Biochemist: Which surface does the binder cover on our target, the Aha1 domain-containing protein from Hydrogenophaga?

Structural biologist: A patch of helices and adjoining loops, rich in charged side chains, with a few aromatic ones among them. All structures and binding effects here, however believable, are computed rather than measured.

Biochemist: The target sequence is: MTTNNPYGERVSNDTVRIERQLPGTLQDIWAWITENDKREQWMARGTLEQRVGGQVRLEFRHKELTYADDPAPPKYADMAESAQLQGVVTACEPPRLLAHTWGGQGEVRYELSESHGGVRLVITHQRLAGMEDMLSVSAGWHAHLDLLVTRVKGEVRPRYWEHHTRLEAEYARRLAG

The starting binder, a 63-residue minibinder, is: DEEEKEEEFKRELRFVFFYYQEGKKKGNFKYFFKAFFQLYKQFKDSKKLLILIIFFFFFLLFQ

Co-folded model of the target and the binder:
């Protein structure tokens, strides 16, 4: 039984989980996560080697994901210019499972399954350092995933920073409880 | 600012072209037309960029 809840949920003290329903095949959505030319359109560009022990070197350029007149708020101004992620692939079972480390201690898993003529994508991001990180990561994944959905469907993309700002306020309420 | 608008146009144009190529492979141009229409709506008030959009559209149709 799959819910239509677009919001991430805290599933433990250090873990958030968020999911989306997407059109297409498992291989289609796998490519959106793993291939640089597709991944850069909703998340980050760079290297993601598809094997356990493989290198992950990604660069987020949020200005390239949104509209020219949608600036980052001051809190995120430096990150919006460029932010980097280095990590190591910890699981890779195409086209269904990818996991890699995230920064120093975090880990993210991407799980794909067939669902009602399309694909269910579940992202689980664990070993977050505290509530501030959980808030930021939850709003970040939510905003990036909404962009992914629009890119997969060829639809109007959201204004990333405007959307992220509203989501951060919403997640502050949701995660406090 | 104007330079940022032009770079944004180029990035979105590459995205429109991506869905044109997917449409040729899969025999379904639904997402190409959605992407192209959004590009047109976004830049229709710029005469320079509107001319480029129209010219690019004709180029895609005749390849």
């Amino acid at each position: 039984m799959t819910t239509n809840n677009p919001y991430g949920e805290r599933v433990s003290n250090d873990t958030v989980r968020i999911e989306r329903q997407l059109p297409g095949t498992l291989q289609d959505i796998w490519a959106w996560i793993t291939e640089n030319d597709k991944r850069e359109q909703w998340m980050a560009r760079g290297t993601l080697e598809q094997r356990v022990g493989g290198q992950v070197r990604l660069e987020f350029r949020h200005k390239e994901l949104t509209y020219a007149d949608d600036p980052a708020p001051p809190k995120y101004a430096d990150m919006a210019e460029s932010a980097q992620l280095q990590g190591v692939v910890t699981a890779c079972e195409p086209p269904r499972l990818l996991a890699h480390t995230w920064g120093g201690q975090g880990e993210v898993r991407y799980e794909l399954s067939e669902s009602h003529g399309g694909v269910r994508l579940v992202i689980t991001h664990q070993r977050l350092a505290g509530m501030e990180d959980m808030l930021s990561v939850s709003a970040g994944w939510h905003a990036h995933l909404d962009l992914l959905v629009t890119r997969v469907k060829g639809e109007v993309r959201p204004r990333y920073w405007e959307h992220h700002t509203r989501l951060e306020a919403e997640y502050a309420r949701r995660l406090a409880g | 600012d104007e330079e940022e608008k032009e770079e944004e146009f180029k990035r979105e144009l590459r995205f429109v072209f991506f869905y044109y190529q997917e449409g040729k492979k899969k025999g379904n141009f639904k997402y190409f037309f959605k992407a192209f229409f959004q590009l047109y709506k976004q830049f229709k008030d710029s005469k320079k960029l509107l001319i480029l959009i129209i010219f690019f559209f004709f180029f895609l149709l005749f390849q």

Each round mutates the best design so far, which we call the parent. How does round 1 go, with E8R, G23S and L60F?

Structural biologist: It underperforms in silico. The mutations lie in the binder's first and third helices, but neither the start nor the variant can be placed reliably on the target, so contacts offer no explanation.

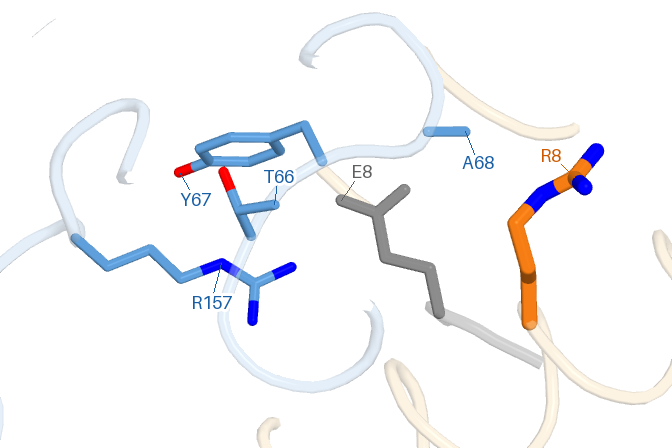
E8R near target T66, Y67, A68 and R157, with the old side chain gray, the new one orange and target residues blue. Throughout, dashed lines are the polar contacts of just the one model drawn; a bond that most other predictions lack is treated as absent in the text.

Biochemist: Round 2 tries Y31W, in the second helix.

Structural biologist: Predicted affinity is lower. Tryptophan is bulkier than tyrosine and lacks its hydroxyl, but with the placement still uncertain I can't say which matters.

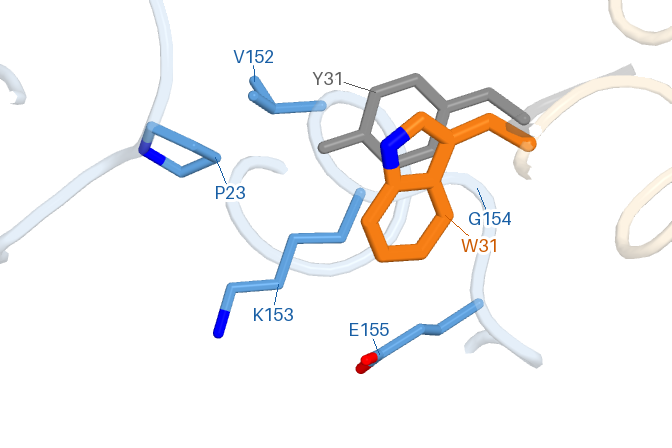
Y31W with target P23 and V152 through E155.

Biochemist: And round 3, with E8Q, Y31R and K34L?

Structural biologist: Less likely to bind, by the model. It gives up an acid, an aromatic ring and a lysine together, and no dependable binding mode emerges to tell their effects apart.

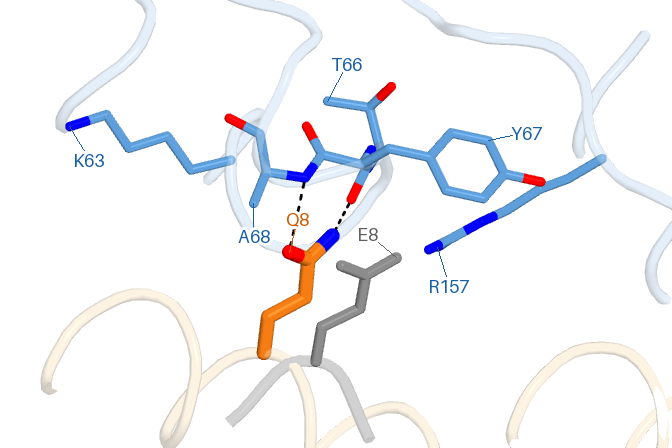
E8Q beside target K63, T66, Y67, A68 and R157.

Biochemist: What about K5R, L60V and F62L in round 4?

Structural biologist: It performs about like the parent in silico. These are mild swaps, keeping a positive charge in the first helix and hydrophobic residues in the third. Docking stays unresolved, and we keep the start.

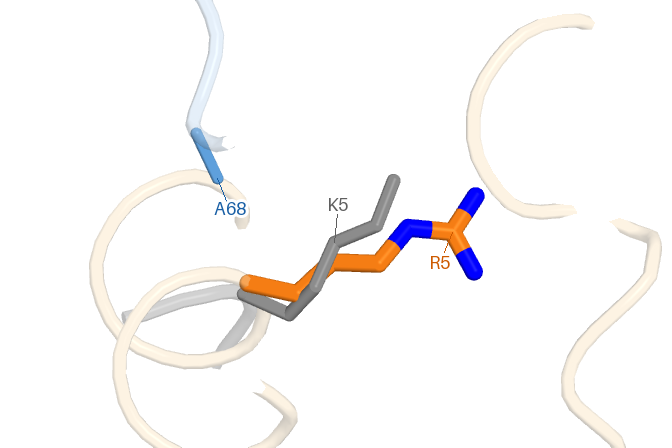
K5R and target A68.

Biochemist: Round 5 combines E8I, E12Q, Y19I and K34Q.

Structural biologist: The combination underperforms in silico. It removes charges and a tyrosine from the first two helices, but there is no trustworthy interface to interpret.

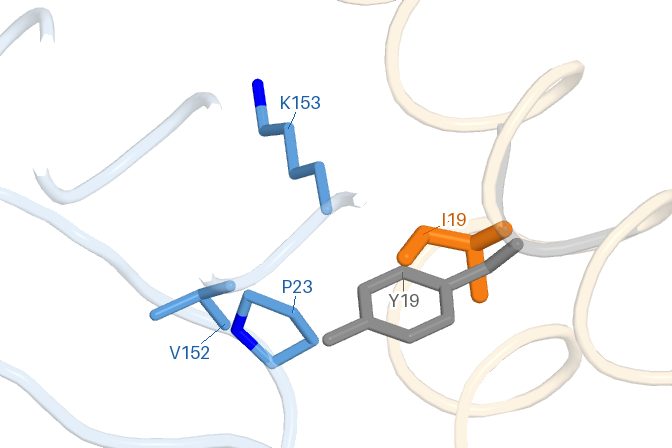
Y19I near target P23, V152 and K153, with the old binder laid onto the new pose.

Biochemist: How do R11Y, F15D, K34L and Q38L fare in round 6?

Structural biologist: Predicted affinity drops. The model remains unsure where the binder sits, so the cause is open and the start is still the parent.

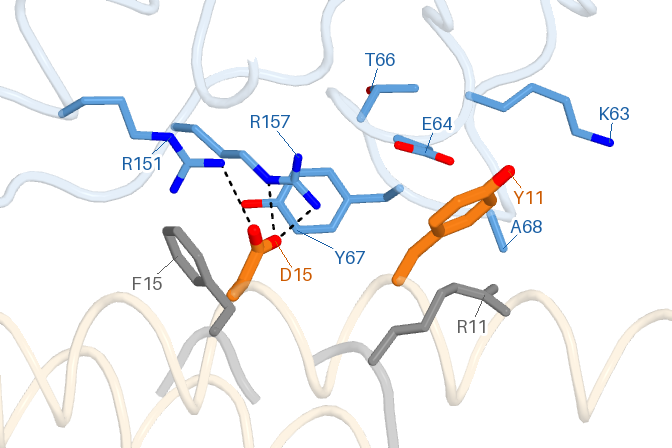
R11Y and F15D near target K63, E64, Y67 and R151, with the old binder laid onto the new pose.

Biochemist: Round 7 is K34R alone.

Structural biologist: Predicted affinity is about unchanged, so it isn't kept. Yet a definite binding mode appears. From the second helix, R34 hydrogen-bonds to the backbone of target K153, lies against G154 and E155, and forms a salt bridge with E155. Arginine's broad, charged tip suits a spot where an acid adjoins exposed backbone.

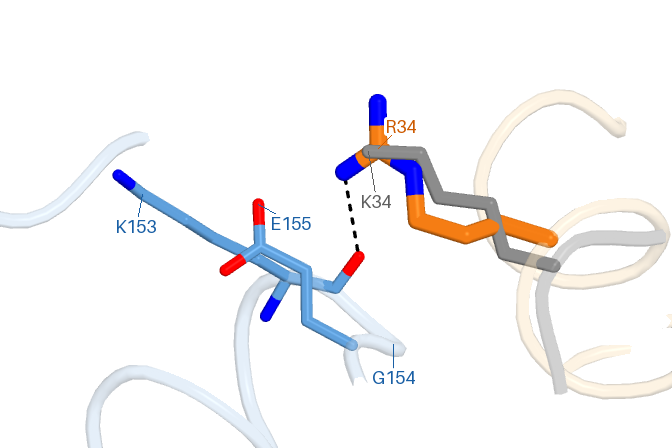
K34R with target K153, G154 and E155.

Biochemist: Round 8 takes K5R, F18M and K34R together.

Structural biologist: This outperforms the start in silico and becomes the parent. R34 makes the same contacts as before, and R5 only grazes target A68. M18, in the first helix, rests against target W32 and K38, where a flexible hydrophobic chain may fit better than a rigid ring. Since K34R alone was neutral, F18M is a tempting explanation, but it is never tested by itself.

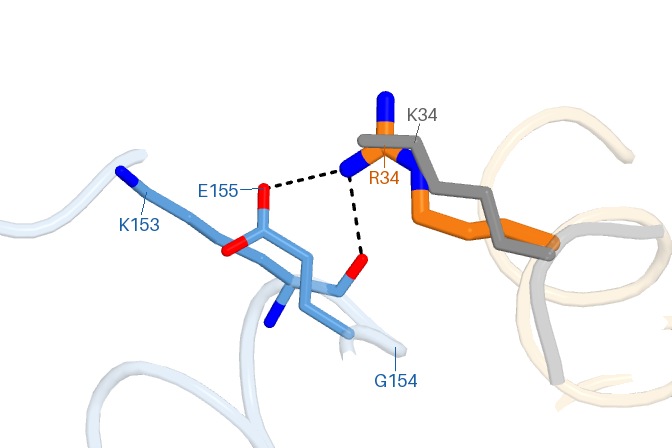
K34R beside target K153, G154 and E155.

Biochemist: What does E4G do in round 9?

Structural biologist: It is about as likely to bind, by the model, and the parent stays. Binder E4, near the start of the first helix, has a salt bridge to target K63, while glycine merely brushes A68. That bridge seems dispensable, as exposed ion pairs often are.

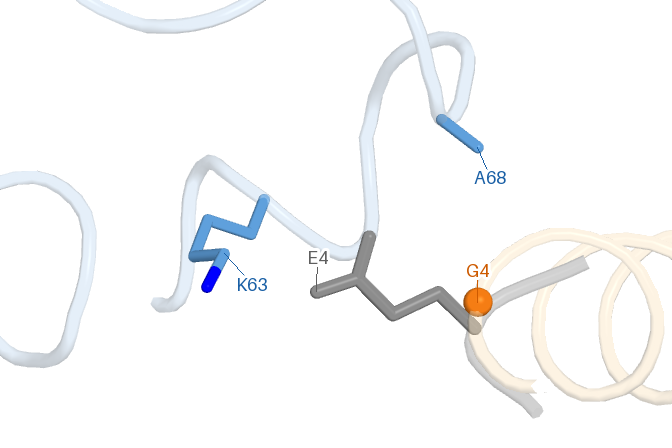
E4G with target K63 and A68.

Biochemist: Round 10 brings F15K, K26Y and A35M.

Structural biologist: Predicted affinity is far lower, and the binder loses its defined placement. In the parent, F15 lies against target Q41 and R151, K26 pairs with target D28, and A35 just reaches target G154. Putting a positive charge by R151, removing the partner of D28 or crowding G154 could each be responsible.

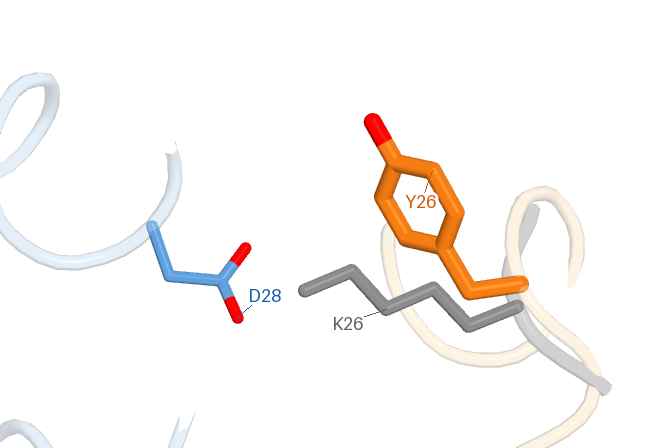
K26Y and target D28, with the variant laid onto the earlier design's pose.

Biochemist: And Y19K in round 11?

Structural biologist: It outperforms the parent in silico by a wide margin and is carried forward. Y19, in the first helix, leans on target W32 and hydrogen-bonds to the backbone of R151 and V152. Lysine gives up the W32 contact but keeps those bonds. They lie at the end of a target helix, where free carbonyls probably welcome a positive charge. Elsewhere, binder E8 gains contact with target A68 and binder R14 pairs with target E40, while binder E22 loses its bridge to target K38. Those adjustments may contribute too.

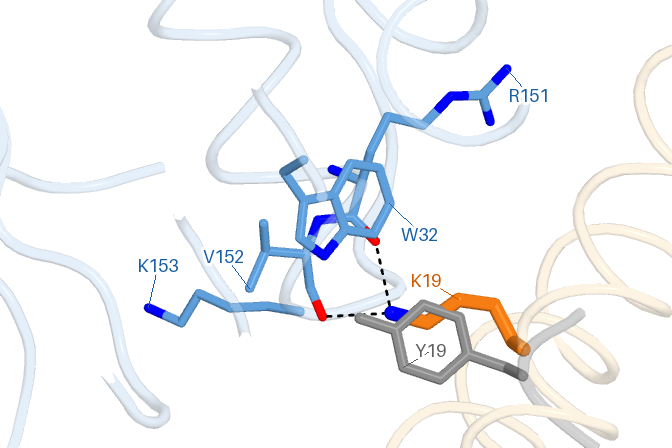
Y19K with target W32, R151, V152 and K153.

Biochemist: Round 12 puts lysine back, with R34K.

Structural biologist: In silico it is roughly level with the parent, so R34 stays. Lysine loses the hydrogen bond to the backbone of target K153 but still lies along G154 and E155 and pairs with E155. A long, positive side chain seems sufficient here.

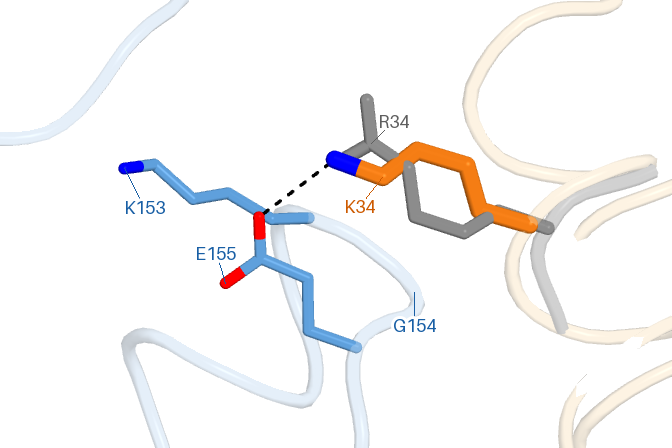
R34K near target K153, G154 and E155.

Biochemist: What happens with E4P, E12R and K26Y in round 13?

Structural biologist: The variant is much less likely to bind, by the model, and has no reliable placement. Binder E12 bridges target R151 and R157, so an arginine there would plausibly be repelled. K26Y again removes the partner of target D28, and proline could disturb the first helix, although E4 itself hardly meets the target. The blame can't be divided.

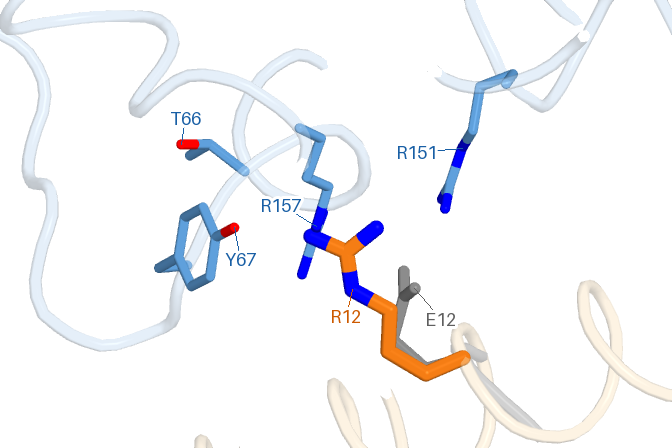
E12R near target T66, Y67, R151 and R157, with the variant laid onto the earlier design's pose.

Biochemist: Round 14 has E4Q, E8K, R11F and F15Y, all in the first helix.

Structural biologist: They underperform in silico. K8 finds hydrogen bonds to the backbone of target K63 and T66, but loses E8's salt bridge to R157 and its bond to the A68 backbone. F11 touches target Q41 and E64 without arginine's bond to the E64 backbone. Y15 adds bonds to the backbone of target R151 and G154, and Q4 remains peripheral. Binder E12 and M18 also lose some packing. The new contacts apparently don't make up for the old.

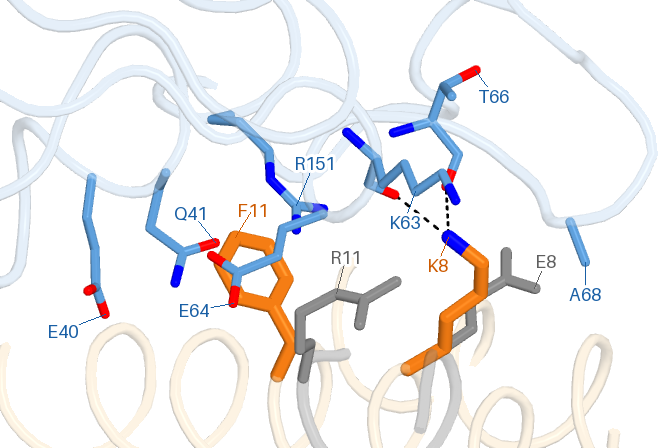
E8K and R11F with target E40, Q41, K63, E64, T66, A68 and R151.

Biochemist: Round 15 is just R11Q.

Structural biologist: Predicted affinity is lower. Glutamine still touches target E64 but loses the hydrogen bond to its backbone. Binder E8 also slips off target A68, and binder R14 ends up near the like charge of target R45. This single mutation suggests that arginine's reach and charge help seat this part of the helix.

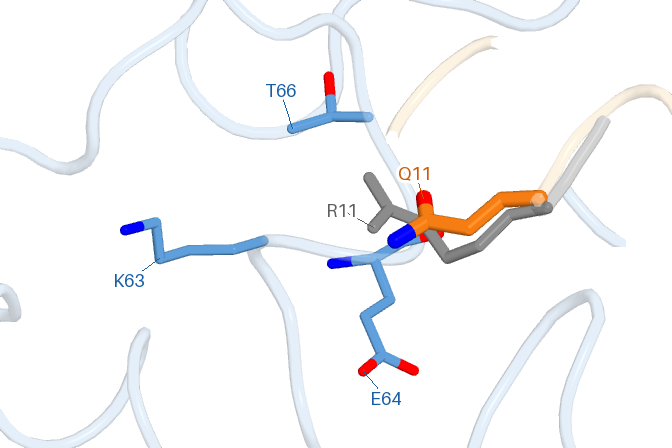
R11Q beside target K63, E64 and T66.

Biochemist: How about R5K, Y20F, Q38N and S46N in round 16?

Structural biologist: More likely to bind, by the model, and all four pass to the new parent. In the second helix, N38 keeps glutamine's contact with target V156 and adds a hydrogen bond to the G154 backbone, perhaps because the shorter amide is better placed. Binder position 5 still only skims target A68, while position 20 and loop position 46 make no lasting contact. Binder E8 loses its packing against A68. Q38N offers the visible gain, but it isn't isolated.

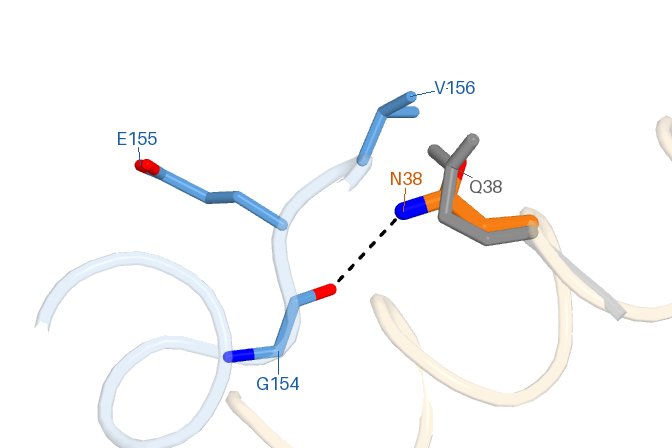
Q38N with target G154, E155 and V156.

Biochemist: Round 17 tries R14I, E22R and R34N.

Structural biologist: It underperforms badly in silico. I14 loses the salt bridge to target E40, and N34 loses the one to target E155, though it still bonds to the K153 backbone. Binder M18 also leaves target K38. R22, where glutamate only grazed target W32, gains a bridge to D28, and binder F15 and K19 pick up some packing, but evidently not enough. I suspect the lost charge pairs.

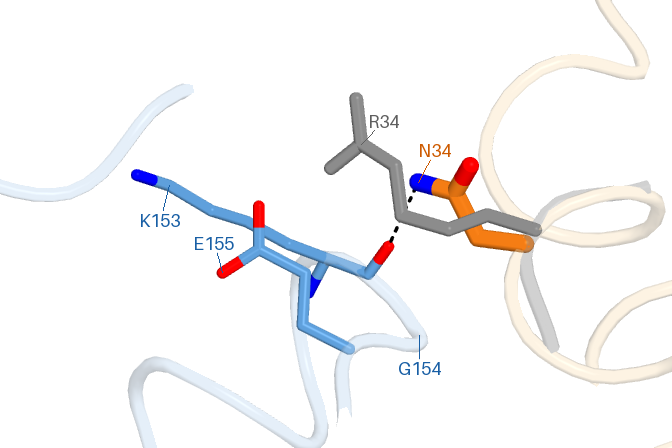
R34N near target K153, G154 and E155.

Biochemist: And E8R, R14E, K19Q and A35F in round 18?

Structural biologist: Predicted affinity falls steeply, and the binding mode becomes uncertain. The reversals at binder positions 8 and 14 would set like charges against target R157 and E40. Q19 lacks lysine's charge for the carbonyls of target R151 and V152. Binder A35 shares a backbone-to-backbone hydrogen bond with target G154, an approach that may be too close for phenylalanine. Any of these could matter.

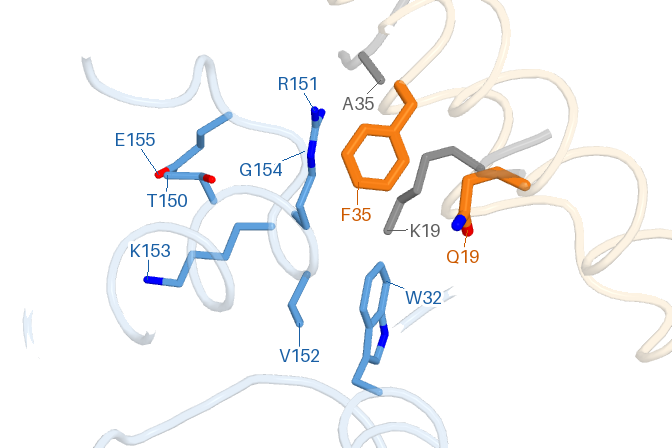
A35F and K19Q with target W32 and T150 through E155.

Biochemist: Round 19 has E8K, R14K and A35L.

Structural biologist: By the model it is far less likely to bind, and the binder shifts on the target. K8 trades its contacts with target Y67, A68 and R157 for bonds to the K63 and T66 backbone. K14, though still positive, no longer holds target E40. L35 lies against target G154 and V156, but the backbone bond is gone, so its bulk may push the helix away. Binder R11 swaps its backbone bond for a salt bridge with target E64 and nears R45, while M18 loses target K38 and Q41. No single cause can be picked out.

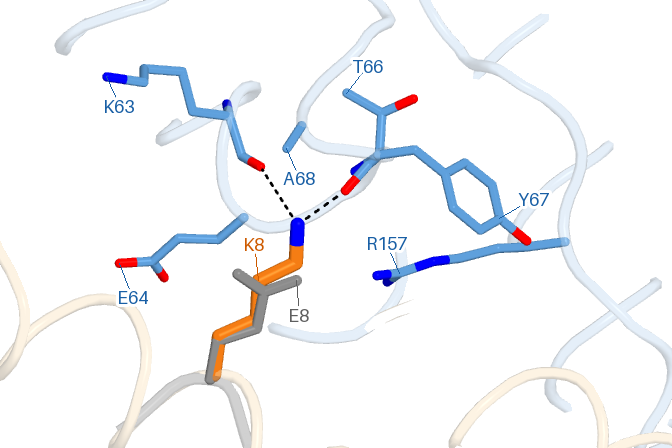
E8K near target K63, T66, Y67, A68 and R157, with the old binder laid onto the new pose.

Biochemist: So which design is best overall?

Structural biologist: The one from round 16, which carries F18M, Y19K, Y20F, K34R, Q38N and S46N. It far outperforms the start in silico and has a confidently predicted interface.

Its sequence is: DEEEKEEEFKRELRFVFMKFQEGKKKGNFKYFFRAFFNLYKQFKDNKKLLILIIFFFFFLLFQ

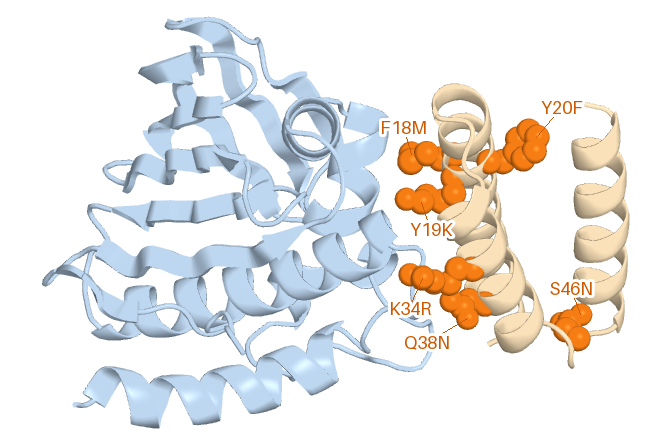
The whole final complex, with the target pale blue, the binder pale orange and side chains that differ from the start as orange spheres.

Biochemist: What does this target want from a binder?

Structural biologist: The predictions favor two helices that match its charges and hydrogen-bond to its exposed backbone. On the binder's first helix, the clearest evidence, from single mutations, is for lysine at 19 against the backbone of target R151 and V152, and arginine at 11 against that of E64. The rest of that face is supported mainly by contacts and grouped mutations. It has acids at 8 and 12 for target R157 and R151, arginine at 14 for E40, and lysine at 26 for D28. Hydrophobic F15 and M18 cover target Q41, R151, W32 and K38.

On the second helix, the predictions favor arginine or lysine at 34 for target E155, a small residue at 35 to approach G154, and a short amide at 38 to bond to it. Binder Y31 rests on target P23 and K153, and binder Q42 on target Y67. Binder positions 4 and 5 seem to matter little.

They argue against reversing the charges at binder positions 8, 12 and 14, removing the positive charge at 11, 19, 26 or 34, and adding bulk at 35, though most of those warnings come from mutations made together.